The starting design is an antibody Fv set against a largely helical surface of a tetratricopeptide repeat-containing protein from Myroides marinus.

Target sequence: MSIECIRHIENSCEIKQRLALEQESQNNYTVAINYYLEALGRIELLCSSYNAYIELGPSLYIQYIETSLKLAKLYKKEDHYDKYHAVIHKIKSFIINLKSTLNNNKTILNQLNSITEKIN

Starting design: VH: QVQLVQSGAEVKKPGSSVKVSCKTSGGSFRYFATNWVRQAPGQGPEWMGRVIPLFDITNYAQKFQGRITITADKSTSTAYMELSSLTSEDTAIYYCARHRLSDNPTDFLYWGQGTLVTVSS VL: QSVLTQPPSASGTPGQRVTISCSGSSSNIGDLGGNWYQHLPGTAPKLLMSSNNNRPSGVPARFSGSKSGTSASLAISGLRSEDEADYYCASVDRRIDGLVFGGGTKLTVL

Predicted complex (target, then binder):
């Protein structure tokens, strides 16, 4: 994955997140959910590339977690409680694994701890 | 302790396929990239590709594109590598190895025991 | 055929210092540095050095690594008979977004 491709995917992700927020503010939750899912697909692509991780750093995992939590909030609003709980469980488990890997990165650890407090 | 346990040795004919399994026990599977590396007699190791079970995304080395399929079964914590259209040049020991998603992708601290695949007529 | 180039063999006597070179390019060792693996026949490779000079827990301090330009180097001081093994360098290659290895160096302890 080239640097140009990484930047294109980032821009696409940012656009999808903005569209999701616009639809959410208009109470169009089904459409907002679809835009958050599209944004997450782009973040997952970046998280799966060595070049993207080197270029963007571990803040990419914070973006994955935060976007997932925005999705979970909408699932809860739409009474999709099984999907809400599945996302929360996945994110809690992922945070535990990230803390063991990033144990010498205080900025990321502080962000992960803050997120954990908000979802408990 | 985390262990990666591979399937047993196989003898294959040219033109056939082989599927090697790699089961993780004693630890997490989903949040690690499982890589496949082979080593032919008298040769250096050769990275073949990986699967990232969390995202269900694969990456393949160009040399193996079109012949390789790597999959993950999260319910059994097992990764699979299938190599098709085998030739005698594919005779090697096939290893699975893993790294955490946020680690250096060449930092393989955990390896399977290896699976010898012999391709002969 | 290997992307990274190593001498095929090296030798030394007990107590000596031996170095093993690994020649790469700007897209791999020149950018991200290199890793080193020790491989004993009948076992899986063992991570010996990470990111040029980081030594994993349990690796003796007599193993050290360095990088100069597009080349990496493994040094073994106080050579011991148990160091007789194959040694491989590895790196991430940014052009292919993947991993590359050297052809290996067989170290003989005389």
């Amino acid at each position: 994955m080239s640097i140009e491709c990484i930047r294109h995917i980032e821009n696409s992700c940012e656009i999808k997140q903005r569209l999701a927020l616009e639809q959410e503010s208009q109470n169009n939750y089904t459409v907002a959910i679809n835009y958050y899912l599209e944004a997450l697909g782009r973040i997952e692509l970046l998280c799966s590339s060595y070049n993207a991780y080197i270029e963007l750093g571990p803040s990419l995992y914070i973006q994955y977690i935060e976007t997932s939590l925005k999705l979970a909030k909408l699932y809860k609003k739409e009474d999709h409680y099984d999907k809400y709980h599945a996302v929360i469980h996945k994110i809690k488990s992922f945070i535990i694994n990230l803390k063991s890997t990033l144990n010498n990165n205080k900025t990321i650890l502080n962000q992960l701890n803050s997120i954990t407090e908000k979802i408990n | 302790q985390v262990q990666l346990v591979q399937s047993g040795a196989e003898v294959k004919k040219p033109g056939s396929s082989v599927k090697v399994s790699c089961k993780t026990s004693g630890g997490s599977f989903r949040y690690f990239a499982t890589n496949w590396v082979r080593q032919a007699p008298g040769q250096g190791p050769e990275w073949m590709g990986r699967v990232i079970p969390l995202f269900d995304i694969t990456n393949y080395a160009q040399k193996f594109q079109g012949r390789i399929t790597i999959t993950a079964d999260k319910s059994t914590s097992t990764a699979y590598m299938e190599l098709s259209s085998l030739t005698s040049e594919d005779t090697a020991i096939y290893y699975c190895a893993r790294h955490r998603l946020s680690d250096n992708p060449t930092d393989f601290l955990y390896w399977g025991q290896g699976t010898l695949v012999t391709v002969s007529s | 055929q290997s992307v990274l180039t190593q001498p095929p063999s090296a030798s030394g006597t007990p107590g000596q210092r031996v170095t093993i070179s690994c020649s790469g390019s700007s897209s791999n060792i020149g950018d991200l540095g290199g890793n080193w693996y020790q491989h004993l026949p009948g076992t899986a490779p063992k991570l010996l050095m990470s990111s040029n000079n980081n030594r994993p827990s349990g690796v003796p301090a007599r193993f050290s690594g360095s990088k100069s330009g597009t080349s990496a180097s493994l040094a073994i001081s106080g050579l011991r008979s148990e160091d007789e093994a194959d040694y491989y360098c590895a790196s991430v290659d940014r052009r292919i977004d993947g991993l590359v290895f050297g052809g290996g160096t067989k170290l003989t302890v005389l």

Numbering runs sequentially along each chain. Heavy Asn35, Arg50, His99 and Pro105 surround target Tyr50, together with light Val92 and Leu99. Heavy Tyr31 and Leu54 lie against target Phe94, while light Arg94 forms a salt bridge with target Glu55. All structures and effects on binding here come from computation, not measurement.

The first variant changes heavy serine 102 to alanine and light aspartate 97 to methionine, mutations predicted to compromise affinity severely. Heavy Ser102 had touched target Tyr53, Tyr61 and Leu102, and light Asp97 had hydrogen bonded to target Met1, Ser49, Tyr50 and Asn51. The variant cannot be placed reliably on the target. Losing that polar network is a plausible cause, though the mutations cannot be separated.

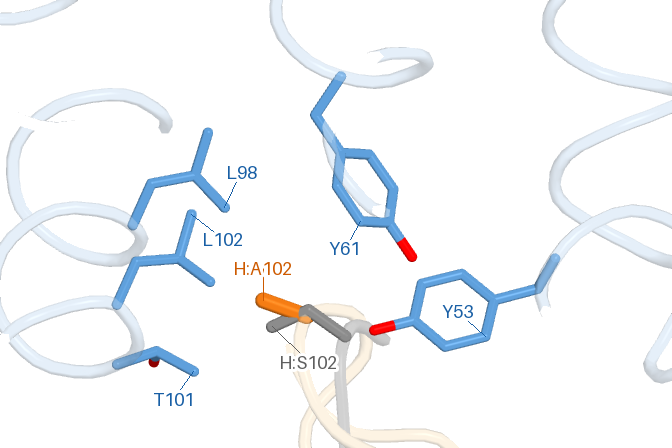
Heavy serine 102 to alanine near target Tyr53, Tyr61 and Leu102, with the old side chain gray, the new one orange and target residues blue. Each close-up shows one of several predicted models, with close polar atoms joined by dashes; the text goes by what most predictions agree on, which may be fewer bonds.

Heavy tyrosine 31 to isoleucine may render the binder far less potent than the starting design, by prediction. Isoleucine still meets target Phe94 and Asn97 but misses Ser93, and heavy Arg100 loses its hydrogen bonds to target Ser100 and Thr101. A broad ring probably covers this helix face better than a short, branched side chain.

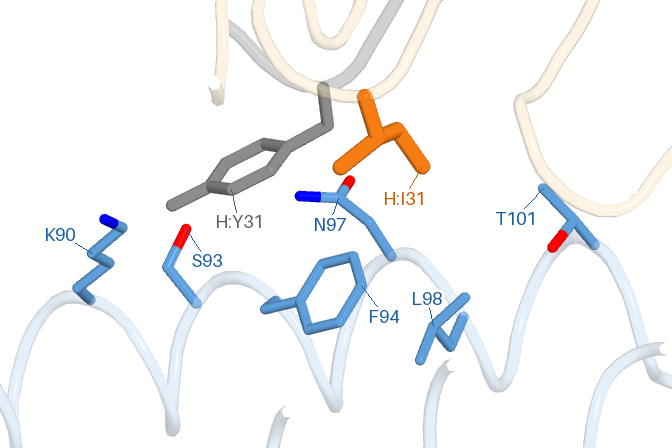
Heavy tyrosine 31 to isoleucine beside target Ser93, Phe94 and Asn97.

The thing to know about heavy isoleucine 57 to threonine is that it greatly strengthens the modelled interaction. Both residues rest against target Glu44 and Ser48, polar neighbours that may suit a hydroxyl better than hydrocarbon. Elsewhere, heavy Trp47 reaches target Tyr50 and heavy Phe55 reaches target Tyr61. This variant becomes the best design so far.

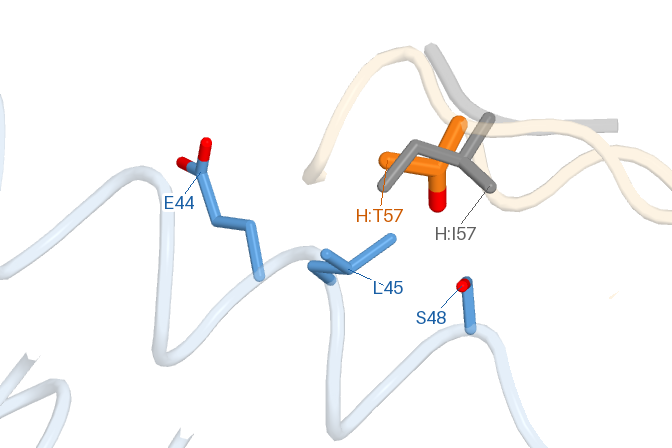
Heavy isoleucine 57 to threonine beside target Glu44 and Ser48.

Heavy arginine 50 to asparagine, with light valine 92 to proline, appears detrimental to predicted binding. The arginine had hydrogen bonded to the target Ser48 backbone and lain against Tyr50, whereas asparagine hardly reaches either. The proline keeps target Ile54 but loses Tyr50. Either mutation could matter, since both withdraw support from the same ring.

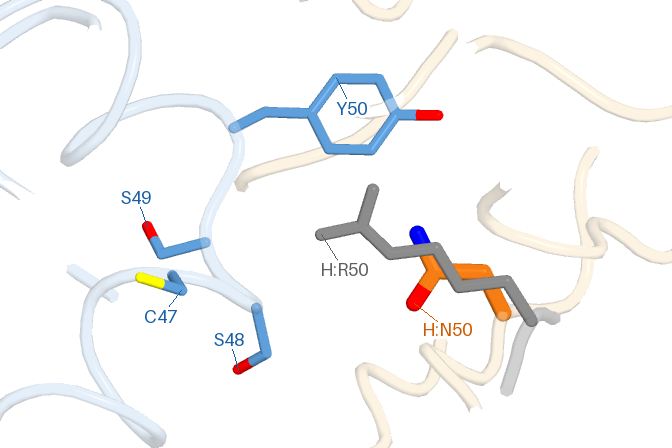
Heavy arginine 50 to asparagine near target Ser48 and Tyr50.

Mutating heavy leucine 101 to phenylalanine and light valine 92 to isoleucine spares predicted affinity. Phenylalanine keeps target Tyr61 and Phe94 and adds Leu98, but the backbone hydrogen bond to Tyr61 goes. Isoleucine touches target Tyr50 and Ile54 as valine did. The extra bulk seems tolerated without net gain, and neither mutation is kept.

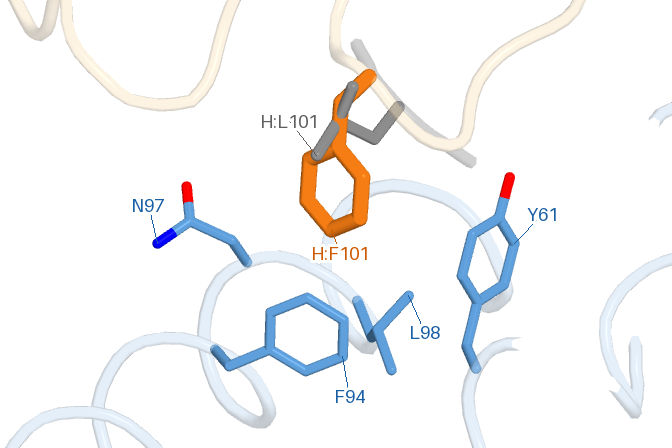
Heavy leucine 101 to phenylalanine among target Tyr61, Phe94 and Leu98.

Heavy arginine 100 to serine and light aspartate 97 to leucine are predicted to leave the binder far less potent than the best design so far. No dependable binding arrangement emerges. The arginine had engaged target Ser100 and Thr101, and leucine's side chain cannot make the aspartate's hydrogen bonds around target Asn51. Both collapses so far put a hydrophobe at light 97, which is suggestive, but each includes another mutation.

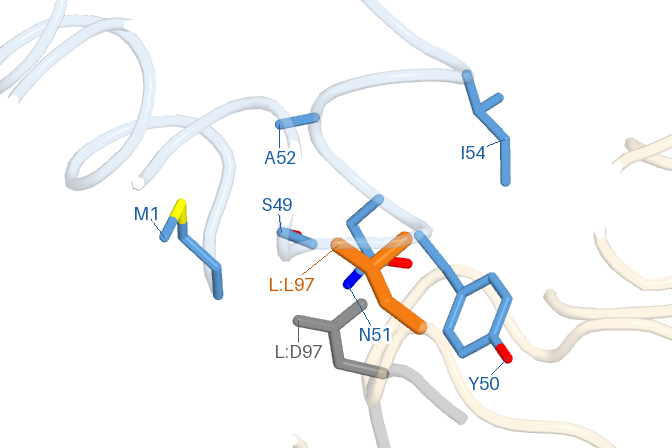
Light aspartate 97 to leucine, overlaid on the earlier design's pose, near target Met1, Ser49, Tyr50 and Asn51.

Heavy serine 102 to glycine and light leucine 32 to valine together strengthen the modelled interaction. Glycine trades serine's contacts with target Tyr53, Thr101 and Leu102 for a backbone hydrogen bond to Tyr61, while valine stays on target Ile54. Heavy Arg50 gains a hydrogen bond to target Tyr50, and heavy Thr57 to target Ser48. Glycine's flexibility may let the loop resettle, though credit cannot be divided. Both mutations carry forward.

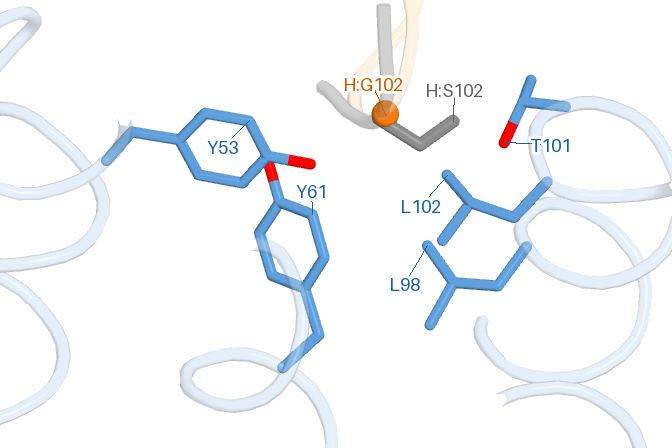
Heavy serine 102 to glycine near target Tyr53, Tyr61 and Thr101.

Light leucine 99 to methionine appears inconsequential for predicted binding and is not kept. Leucine sits against target Tyr50, while methionine only grazes it. The ring's other neighbours may make close packing here dispensable.

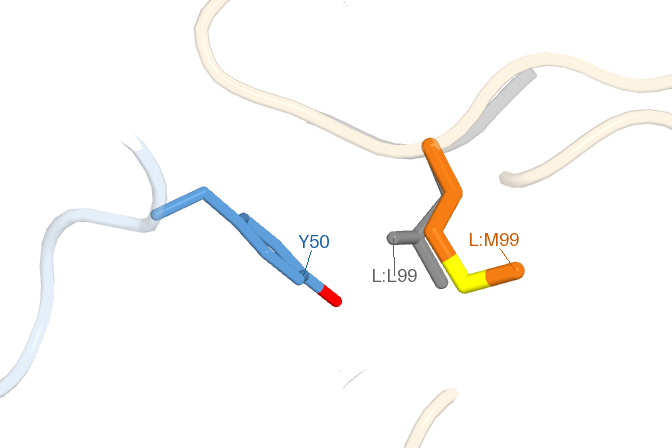
Light leucine 99 to methionine beside target Tyr50.

The heavy leucine 101 to alanine mutation sharply compromises predicted affinity. Alanine keeps the backbone hydrogen bond to target Thr101 and touches Tyr61, but loses Phe94. Heavy Arg50 also loses its hydrogen bond to target Tyr50. Since phenylalanine was tolerated, this position probably needs enough hydrophobic bulk to reach target Phe94.

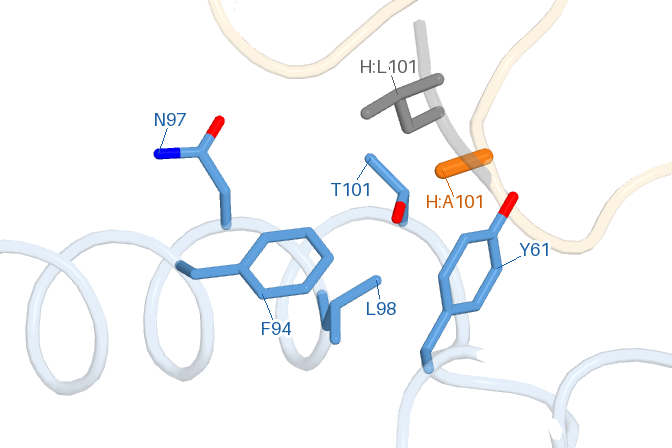
Heavy leucine 101 to alanine near target Tyr61, Phe94 and Thr101.

Heavy leucine 54 to valine may leave the binder about as potent as the best design so far, according to the prediction. Valine retains target Lys90 but gives up Phe94, which heavy Phe55 now touches, perhaps in compensation. The leucine stays.

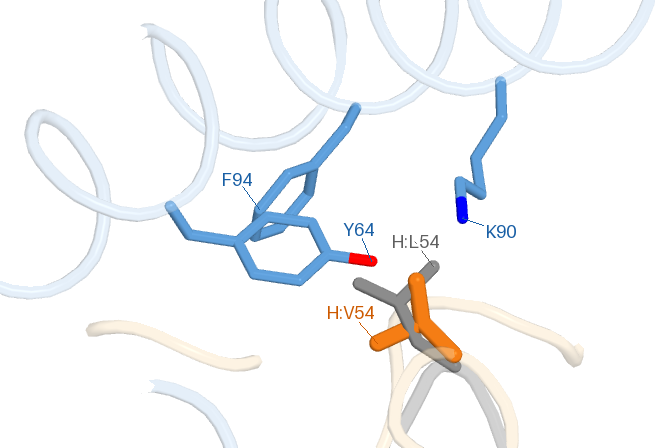
Heavy leucine 54 to valine near target Lys90 and Phe94.

The thing to know about light proline 56 to alanine is that it leaves the modelled interaction essentially alone. Neither residue makes lasting contact with the target, and the mutation is set aside.

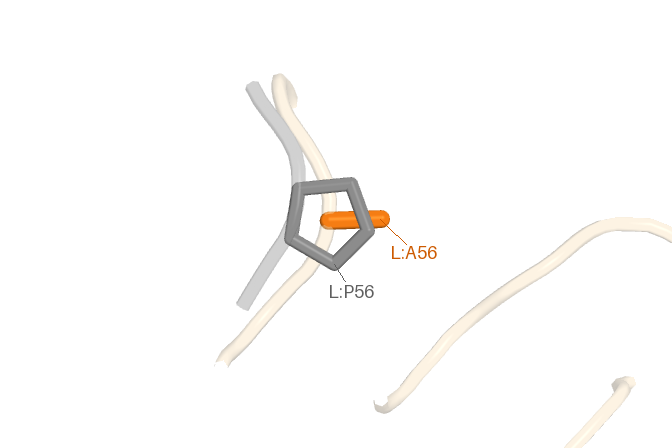
Light proline 56 to alanine, with no target residue close enough to draw.

Heavy arginine 50 to glutamine, with heavy isoleucine 52 to glutamine, appears detrimental to computed binding. Heavy Gln50 still bonds to the target Ser48 backbone and lies against Tyr50, but loses the hydrogen bond to that tyrosine. Heavy Gln52 and Thr57 both let go of target Ser48. This loosening may explain the decline, though neither mutation is isolated.

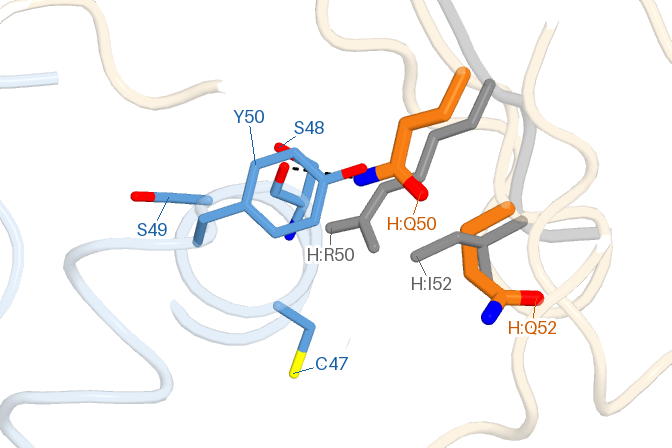
Heavy arginine 50 and isoleucine 52, each changed to glutamine, near target Ser48 and Tyr50.

The light aspartate 97 to glutamate mutation boosts predicted affinity and joins the best design so far. Glutamate hydrogen bonds to the target Met1 backbone and to Asn51, dropping the bonds to Ser49 and Tyr50. Meanwhile heavy Arg30 reaches target Lys90 and heavy Asn59 reaches target Tyr50. The longer side chain may keep a carboxylate in this polar site while letting the Fv settle differently, but its own contacts do not explain the gain.

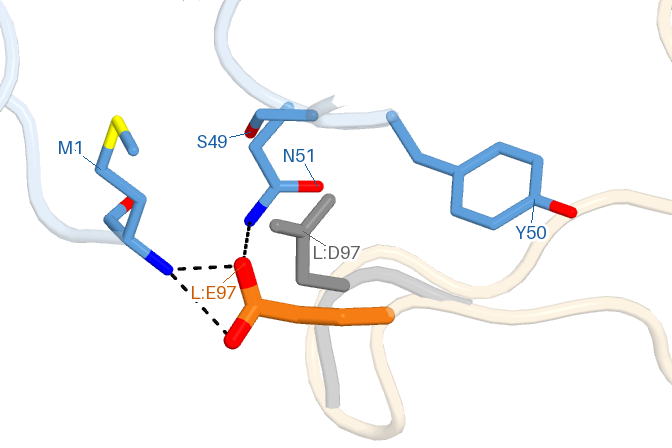
Light aspartate 97 to glutamate near target Met1, Ser49, Tyr50 and Asn51.

Light valine 92 to isoleucine, now on its own, is predicted to leave the binder about equally potent. Either side chain rests on target Tyr50, so the added carbon seems to offer little. The valine stays.

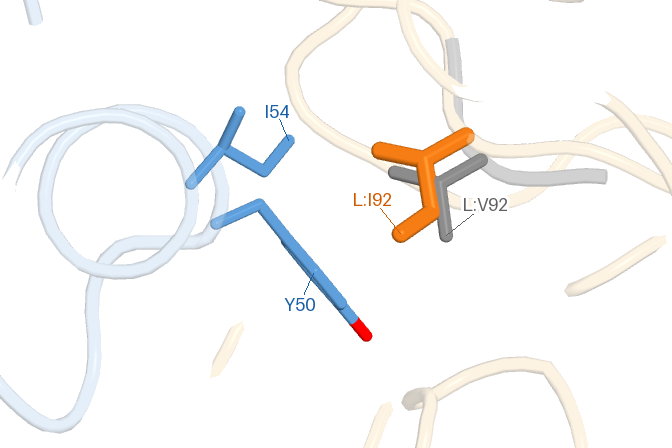
Light valine 92 to isoleucine near target Tyr50 and Ile54.

Heavy arginine 50 to tyrosine greatly weakens the modelled interaction. The new ring keeps the hydrogen bond to the target Ser48 backbone and lies against target Tyr50, but does not hydrogen bond to it. Heavy Arg30, Trp47 and Phe55 lose contact with target Lys90, Tyr50 and Tyr61, respectively. Arginine's long, flexible reach and polar tip probably fit here better than a rigid ring or the shorter amides.

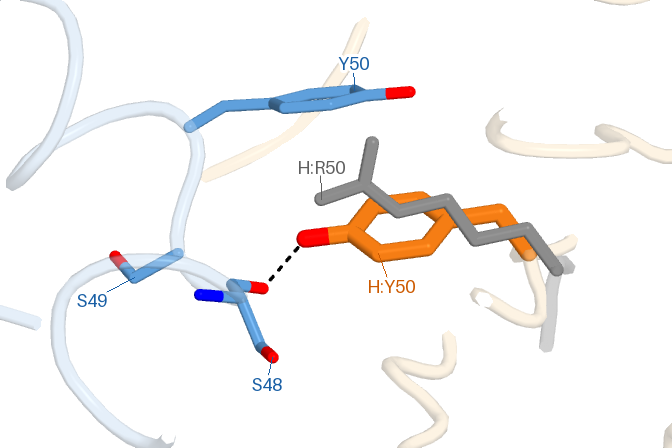
Heavy arginine 50 to tyrosine beside target Ser48 and Tyr50.

The best design overall carries heavy isoleucine 57 to threonine, heavy serine 102 to glycine, light leucine 32 to valine and light aspartate 97 to glutamate. It is predicted to bind far better than the starting design, with a confidently modelled interface.

Final design: VH: QVQLVQSGAEVKKPGSSVKVSCKTSGGSFRYFATNWVRQAPGQGPEWMGRVIPLFDTTNYAQKFQGRITITADKSTSTAYMELSSLTSEDTAIYYCARHRLGDNPTDFLYWGQGTLVTVSS VL: QSVLTQPPSASGTPGQRVTISCSGSSSNIGDVGGNWYQHLPGTAPKLLMSSNNNRPSGVPARFSGSKSGTSASLAISGLRSEDEADYYCASVDRRIEGLVFGGGTKLTVL

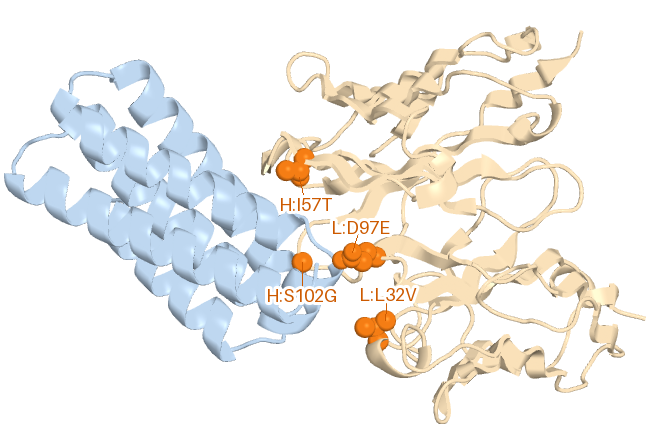
The final complex, with the target pale blue, the binder pale orange and side chains that differ from the start as orange spheres.

The predictions favor a binder that encloses target Tyr50 and supplies polar partners around it: arginine at heavy 50, threonine at heavy 57 against target Ser48, and a carboxylate at light 97, preferably glutamate, for target Met1 and Asn51. Around target Phe94, they favor tyrosine at heavy 31 and a sizeable hydrophobe at heavy 101. Glycine at heavy 102 and valine at light 32 are supported only as a pair. Heavy Phe55 and light Arg94 contact the target in both the starting and final designs but are untested. Conservative hydrophobic swaps at heavy 54 and light 92 and 99 make little predicted difference. The changes to avoid are replacing heavy Arg50, trading heavy Tyr31 for isoleucine, shrinking heavy 101 to alanine and, on less direct evidence, making light 97 hydrophobic.